User: My target is a DUF3617 domain-containing protein from Aurantiacibacter. The site spans helices, strands and loops, and my binder is a nanobody, with each chain numbered sequentially.

Target: MDERVLIARADTLPRPQPGLYRTTNTLVSFAMADPGPADEAFARENLRTGIESQGEHCITAAQAARGYRPMLEAMNEDQCRFDRFDVDGERAAAEIDCGQQGAATMQIAMTMTARATSSRMESRVVQTGPDVPGQRLELVRLTESERIGECPAPAPPQAAAPG

Starting nanobody: QVQLVEYGGGSVQAGGYLRLSCVASGSSISSLAVGWYRQAPGKERELVASISSDGSTNYADSVKGRFTISRDNAKNTVYLQMNSLKPEDTAVYYCAALDVGKLVLFYWGQGTQVTVSS

Backbone model:
């Protein structure tokens, strides 16, 4: 899909209101086709600790103005191609093929609801190839963000200068 | 695409030491979780040490106090320092990485032999 079309469609999604956000990432499910016990334990534990998180971050006006363009640019750098990207109001759905130049390929199915003060994105990732344990793994990730207030003020300067 | 290559294997006497290196290319290791596995002939592969993307470490009971995993982001390398080596540490050692950033990919190195003699 032409990048200019992708950007034009992404720009129709509601942009986040600037502010302090709480973001939660959840590993909804994880499966490997034929794992050894050590492979499954390593992957499951590190996927959970690496994916599952809860944190707070500030979205500035400059960041909010960029919308979802940074996500599209990151996918292009990872040799990914959108096979489908549909936007209807607050909702988006995508099918992305990160076809490979080596031992593994990855396919992503994504759905998203984007509102001014919240968002919810579900991603199903399937990775296949001879270097992947069991030659196939699949996971479902859920990312939820919610505006919880204003960004923190910068720390005041130390007793330095007279007015 | 991430590629991993192990270095530092070899033969050593019991009580000796080795340092294994897992050198990554194609991506920064700062976004990777890395594990060191070993597999001895006729045995299942086991995880001996891991380091998460945030720097947290974990060790198998059989190697605690003897092995240390560490990360050098500037050299894009994860190390396994193996001290007080025993004959039962003899195995092929593999590094594995899991990209826990935006895109999740699982990668393996080809392995390096470690042999510990009595």
């Amino acid at each position: 899909m032409d990048e200019r079309v992708l950007i034009a469609r992404a720009d129709t999604l509601p942009r986040p209101q600037p502010g302090l956000y709480r973001t939660t990432n959840t590993l909804v499910s994880f499966a490997m086709a034929d794992p050894g016990p050590a492979d499954e334990a390593f992957a499951r534990e590190n996927l959970r600790t690496g994916i599952e998180s809860q944190g707070e971050h500030c979205i500035t006006a400059a960041q909010a103005a960029r919308g979802y363009r940074p996500m599209l640019e990151a996918m292009n750098e990872d040799q990914c191609r959108f096979d489908r990207f549909d936007v209807d109001g607050e909702r988006a759905a995508a099918e992305i093929d990160c076809g490979q130049q080596g031992a593994a390929t990855m396919q992503i199915a994504m759905t998203m609801t984007a509102r001014a003060t919240s968002s919810r994105m579900e991603s199903r990732v399937v990775q296949t190839g001879p270097d992947v344990p069991g030659q196939r793994l699949e996971l479902v990730r859920l990312t939820e963000s919610e505006r919880i207030g204003e960004c923190p003020a910068p720390a005041p300067p130390q007793a330095a200068a007279p007015g | 695409q991430v590629q991993l290559v192990e270095y530092g294997g070899g033969s050593v006497q019991a009580g000796g030491y080795l340092r294994l290196s897992c050198v990554a290319s194609g991506s920064s290791i700062s976004s990777l979780a890395v594990g060191w596995y070993r597999q001895a002939p006729g045995k299942e592969r086991e995880l001996v040490a891991s380091i998460s993307s945030d720097g947290s470490t974990n060790y198998a009971d059989s190697v605690k106090g003897r092995f240390t995993i560490s990360r050098d982001n500037a050299k894009n390398t994860v190390y396994l320092q193996m001290n007080s080596l025993k004959p039962e540490d003899t195995a092929v050692y593999y590094c594995a990485a899991l990209d826990v950033g935006k895109l999740v990919l699982f990668y393996w190195g080809q392995g390096t032999q470690v042999t510990v003699s009595s």

How do they meet?

Advisor: Every structure and every gain, loss or tie here is computed rather than measured. CDR3 makes most of the contacts: its Leu98 and Val104 rest on target Leu47, its Leu103 and Leu105 on target Met106, and its Phe106 on target Phe42 and Pro133. Each step is compared with the baseline, the best design so far.

User: Is L32Y worth synthesizing for tighter binding?

Advisor: Probably not; predicted binding looks unchanged. Neither leucine nor tyrosine at this CDR1 position makes a steady target contact. Binder Val104 gains a backbone hydrogen bond to target Gln127, but the baseline stays.

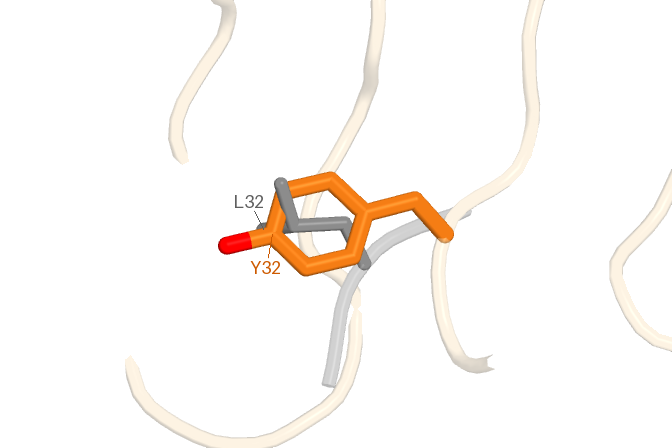
L32Y has no target residue near enough to draw; close-ups show old side chains in gray, new ones in orange and target residues in blue. Here and below, any dashes link polar atoms that lie close in one sampled model; the discussion ignores those that don't recur across predictions.

User: Would L98W, V100N and L105P be a step backward?

Advisor: Yes, predicted binding worsens. The original CDR3 residues touch target Leu47, Gly50 and Met106, respectively. The variant cannot be placed reliably, so crowding by tryptophan or a loop distorted by proline are only guesses.

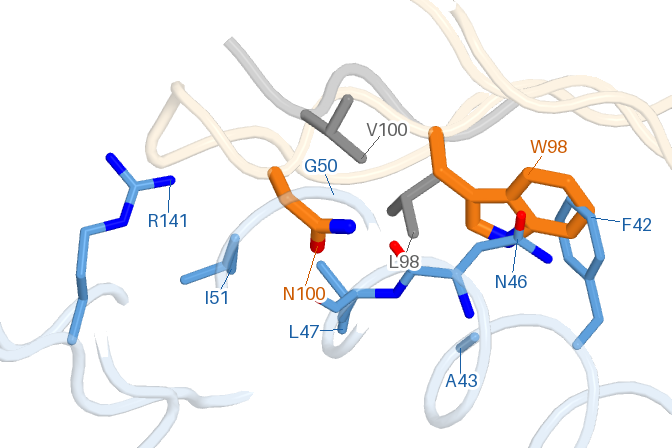
L98W and V100N are overlaid on the earlier pose near target Phe42, Leu47 and Gly50.

User: I'm planning L98P, K102R and F106S. What happens to binding?

Advisor: It is predicted to decrease. Binder Leu98 and Phe106 cover nonpolar target residues, while the backbone of binder Lys102 bonds to target Arg141. No dependable pose emerges; lost hydrophobic surface may matter, but no single swap can be blamed.

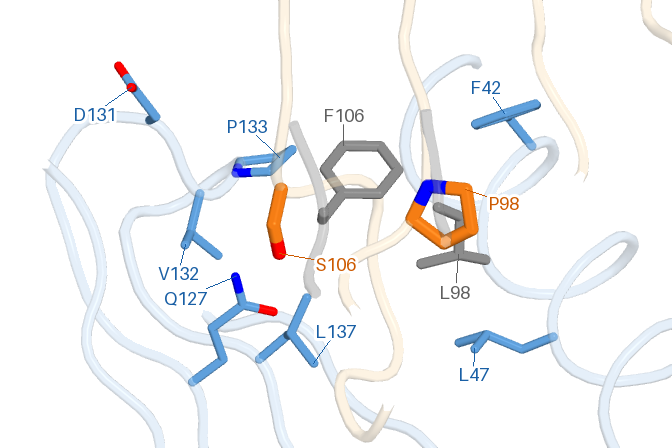
F106S and L98P are overlaid on the earlier pose near target Phe42, Leu47 and Pro133.

User: Is V100T worth making?

Advisor: Likely yes; predicted binding improves, and this becomes the baseline. Valine touches only target Gly50. Threonine also reaches target Leu47 and Ile51, hydrogen-bonds to the Gly50 backbone, and bonds through its own backbone to target Arg141. Its hydroxyl probably helps by adding a polar contact in a valine-like shape, even though binder Leu105 and Phe106 lose contacts with target Gln127.

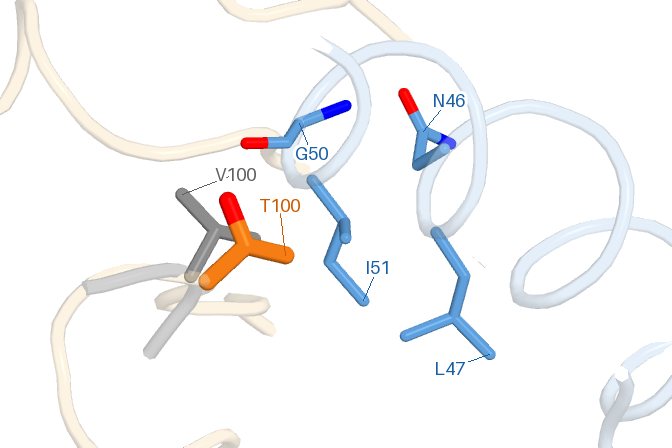
V100T appears beside target Asn46, Leu47, Gly50 and Ile51.

User: Would G35P, S50G and V104N set the binder back?

Advisor: Yes, predicted binding worsens sharply. In the baseline, binder Gly35 grazes target Phe42, binder Ser50 contacts target Phe42 and Glu45, and binder Val104 nestles against target Ile51 and Leu139. Polar asparagine may suit that greasy patch poorly, though the variant has no reliable placement to confirm it.

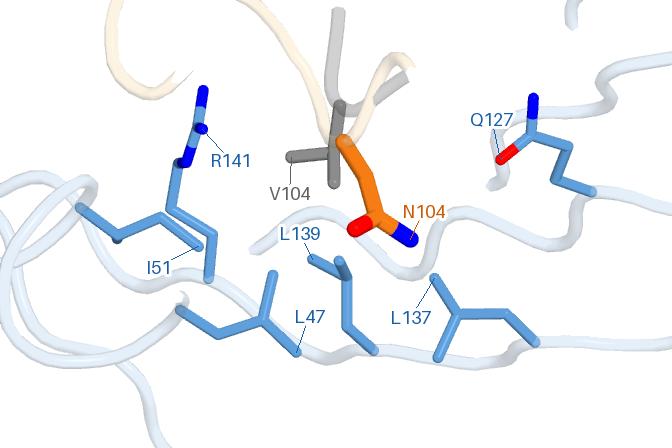
V104N is overlaid on the earlier pose among target Leu47, Ile51 and Leu139.

User: What happens if I introduce L103F, L105R and F106W?

Advisor: Predicted binding increases, and all three join the baseline. Both old leucines touch target Met106. Now binder Phe103 spreads onto target Gln101 and Gln127 too, and binder Arg105 forms a salt bridge with target Asp131. Binder Trp106 keeps target Phe42 and Pro133, adding Val132 and a backbone bond with Asp131. Larger rings and paired charges plausibly help, but this step cannot separate them.

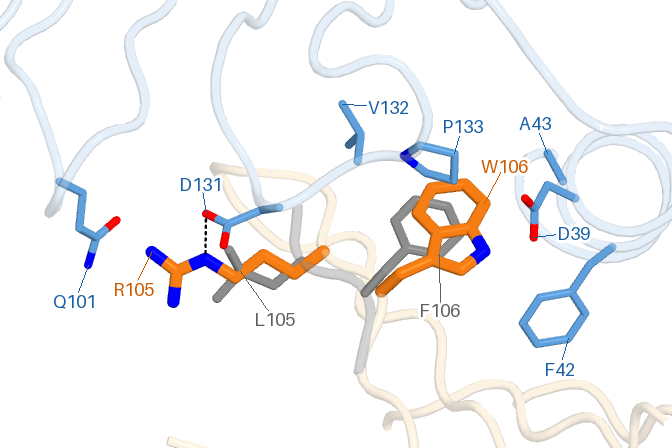
F106W and L105R appear near target Phe42, Asp131 and Pro133, with the old binder overlaid on the new pose.

User: Is L98W alone worth synthesizing?

Advisor: No, it is predicted to bind worse. Tryptophan keeps target Phe42 and Leu47, trading Asn46 for Ala43, Pro133 and Leu137. However, binder Thr100 and Val104 lose target Leu47, suggesting that the bulky ring displaces its neighbors.

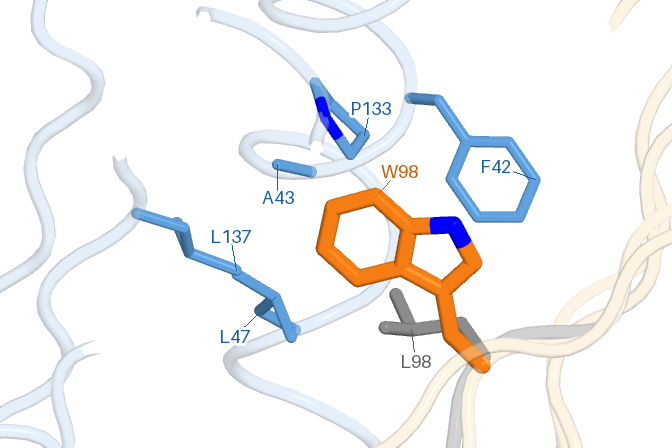
L98W appears near target Phe42, Leu47 and Leu137, with the old binder overlaid on the new pose.

User: Would A33G, S53I and K102G be a step backward?

Advisor: No, a predicted step forward, and the baseline takes all three. In CDR2, Ile53 leans on target Thr49, which serine only brushes, and its backbone bonds to target Asn46. Binder Gly102 trades lysine's bond to target Asp78 for a backbone bond to target Arg141. Binder Gly33 largely gives up alanine's contact with target Phe42 and Asn46, while binder Ser52 gains a hydrogen bond to target Glu45. The glycines may let the loops settle differently, but the credit belongs to the set.

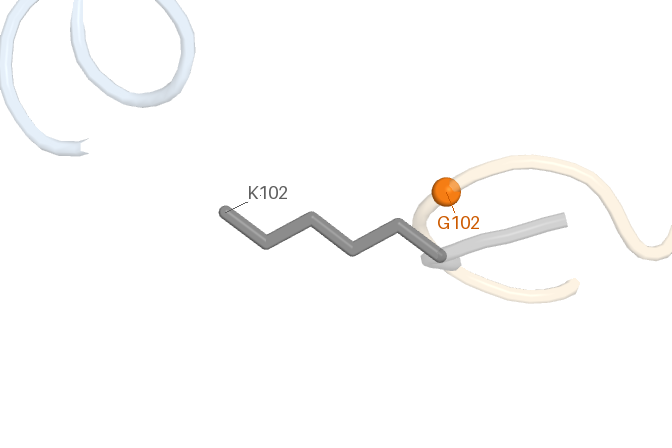
K102G is shown with the old binder overlaid on the new pose and no target residue near enough to draw.

User: I'm planning W106F. What happens to binding?

Advisor: Predicted binding falls steeply. Tryptophan spans target Phe42, Val132 and Pro133, whereas phenylalanine lies against Pro133 and Leu137. Binder Ser52 and Ser56 also lose their bonds to target Glu45. The larger ring seems to bridge the target's helix and loop, steadying the wider interface.

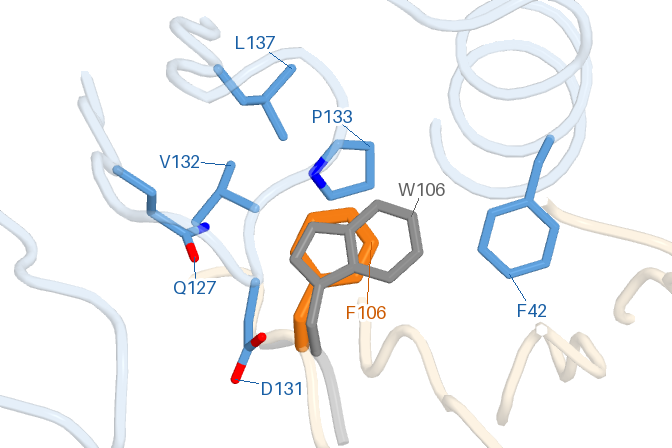
W106F appears among target Phe42, Val132, Pro133 and Leu137.

User: Is a variant with S56G, F103N and R105A worth making?

Advisor: No, it is expected to bind worse. Binder Gly56 loses serine's bond to target Glu45. Binder Asn103 keeps target Met106 and bonds to Gln101, but abandons phenylalanine's contacts with target Cys80, Cys98 and Ile108. Binder position 105 only skims the target either way, so the other swaps look likelier causes.

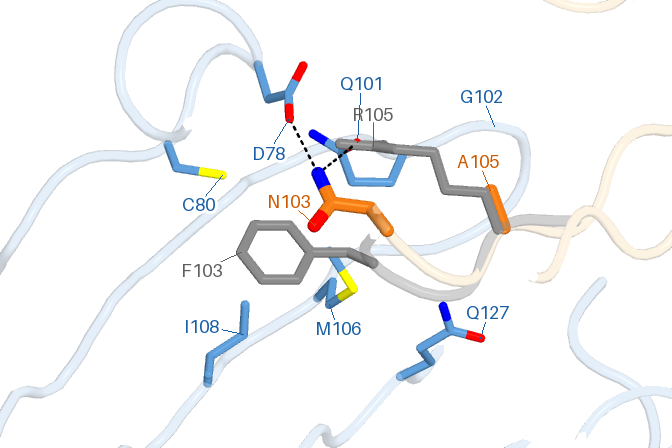
F103N and R105A appear near target Cys80, Gln101, Met106 and Ile108.

User: Would G33L, S50N and V104I be a setback?

Advisor: Yes, modelled binding is far worse. Binder Gly33 and Ser50 sit by target Phe42, and binder Val104 fits against target Leu47 and Leu139. Each swap adds bulk, so crowding is plausible, but there is no trustworthy pose to show it.

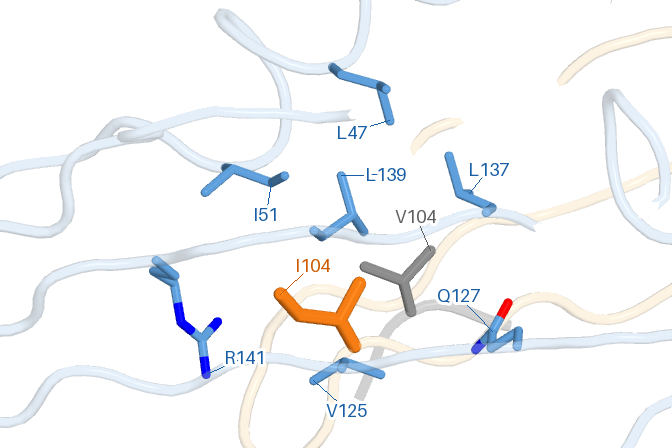
V104I appears among target Leu47, Ile51, Gln127 and Leu139.

User: What happens with S52R, N58Y and V104S?

Advisor: Predicted binding decreases. Binder Arg52 touches target Glu45 without serine's hydrogen bond, and binder Tyr58 makes a new contact with target Ala38. Binder Ser104 keeps the backbone bond to target Gln127 but loses Leu47 and Leu139. These losses may outweigh a new salt bridge from binder Arg45 to target Asp131.

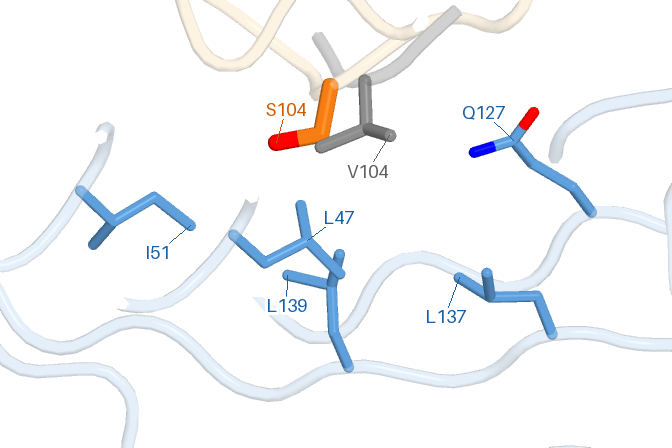
V104S appears beside target Leu47, Gln127 and Leu139.

User: Is F103L worth synthesizing?

Advisor: Probably not; computed binding is about the same, so the baseline stays. Leucine keeps target Met106 and picks up Asp78, while losing Cys80, Cys98 and Ile108. A smaller hydrophobic side chain apparently suffices here.

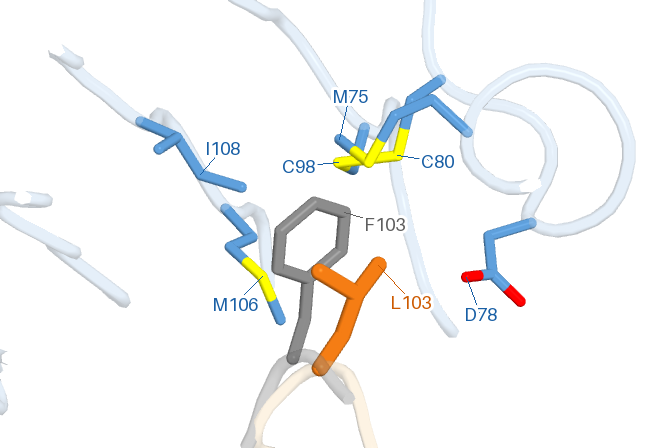
F103L appears near target Asp78, Cys80, Met106 and Ile108.

User: Would S50N, S56T and F103Y be a step backward?

Advisor: No, the prediction is more like standing still, and the baseline holds. Binder Asn50 keeps target Phe42, while binder Thr56 loses the bond to target Glu45. Binder Tyr103 retains most of phenylalanine's contacts and bonds to the backbone of target Met75. S50N is tolerated here, which points toward G33L or V104I in the earlier drop.

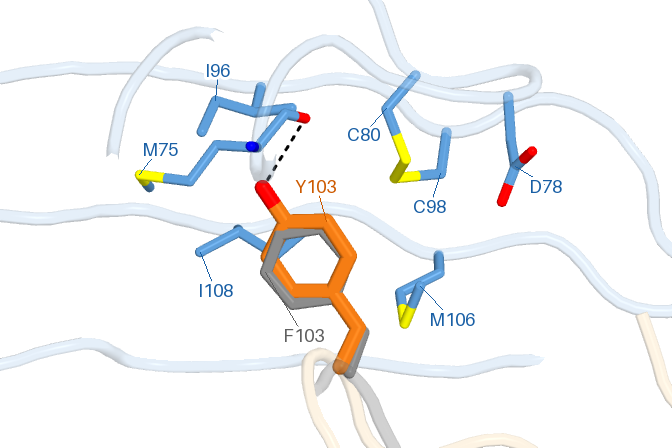
F103Y appears near target Met75, Cys80, Met106 and Ile108.

User: I'm planning G33D, S52E and S56A. What happens to binding?

Advisor: It is predicted to drop greatly. Binder Ser52 and Ser56 both hydrogen-bond to target Glu45, and binder Gly33 lies by the same helix. The swaps remove both hydroxyls and add negative charges near that glutamate. Repulsion is a reasonable inference, though the variant's placement is uncertain.

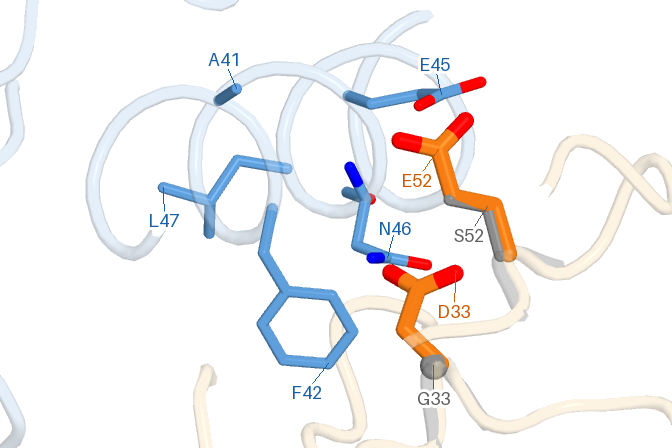
S52E and G33D are overlaid on the earlier pose near target Phe42, Glu45 and Asn46.

User: Which design is best overall?

Advisor: The one carrying A33G, S53I, V100T, K102G, L103F, L105R and F106W. It is predicted to bind far better than the start, with moderate confidence in its interface.

Final nanobody: QVQLVEYGGGSVQAGGYLRLSCVASGSSISSLGVGWYRQAPGKERELVASISIDGSTNYADSVKGRFTISRDNAKNTVYLQMNSLKPEDTAVYYCAALDTGGFVRWYWGQGTQVTVSS

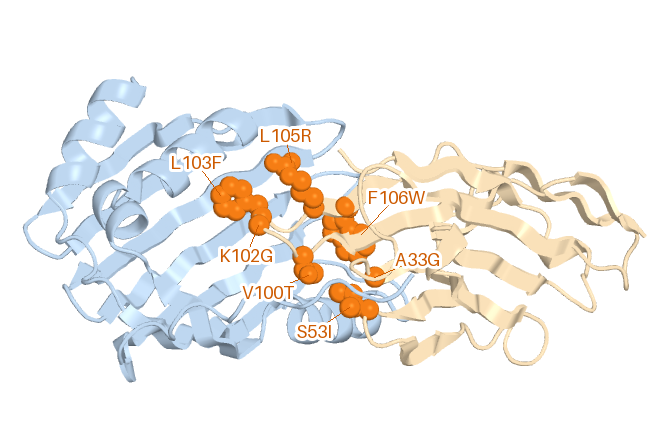
The whole complex shows the target in pale blue, the binder in pale orange and the changed side chains as orange spheres.

User: What does this target want from a binder?

Advisor: The predictions favor a largely hydrophobic CDR3 supported by hydrogen bonds. The clearest preferences are binder Trp106, bridging target Phe42 and Pro133, and binder Thr100, bonding to or resting on target Gly50. Binder position 103 accepts phenylalanine, leucine or apparently tyrosine against target Met106.

Grouped swaps more tentatively favor binder Val104 against target Leu47 and Leu139, binder Ile53 by target Thr49, binder Ser52 facing target Glu45, and a small residue at binder position 33.

On the binder, the predictions argue against tryptophan at 98 and phenylalanine at 106. Less certainly, they discourage prolines in CDR3, small polar residues at 103 or 104, and additional acidic side chains near target Glu45.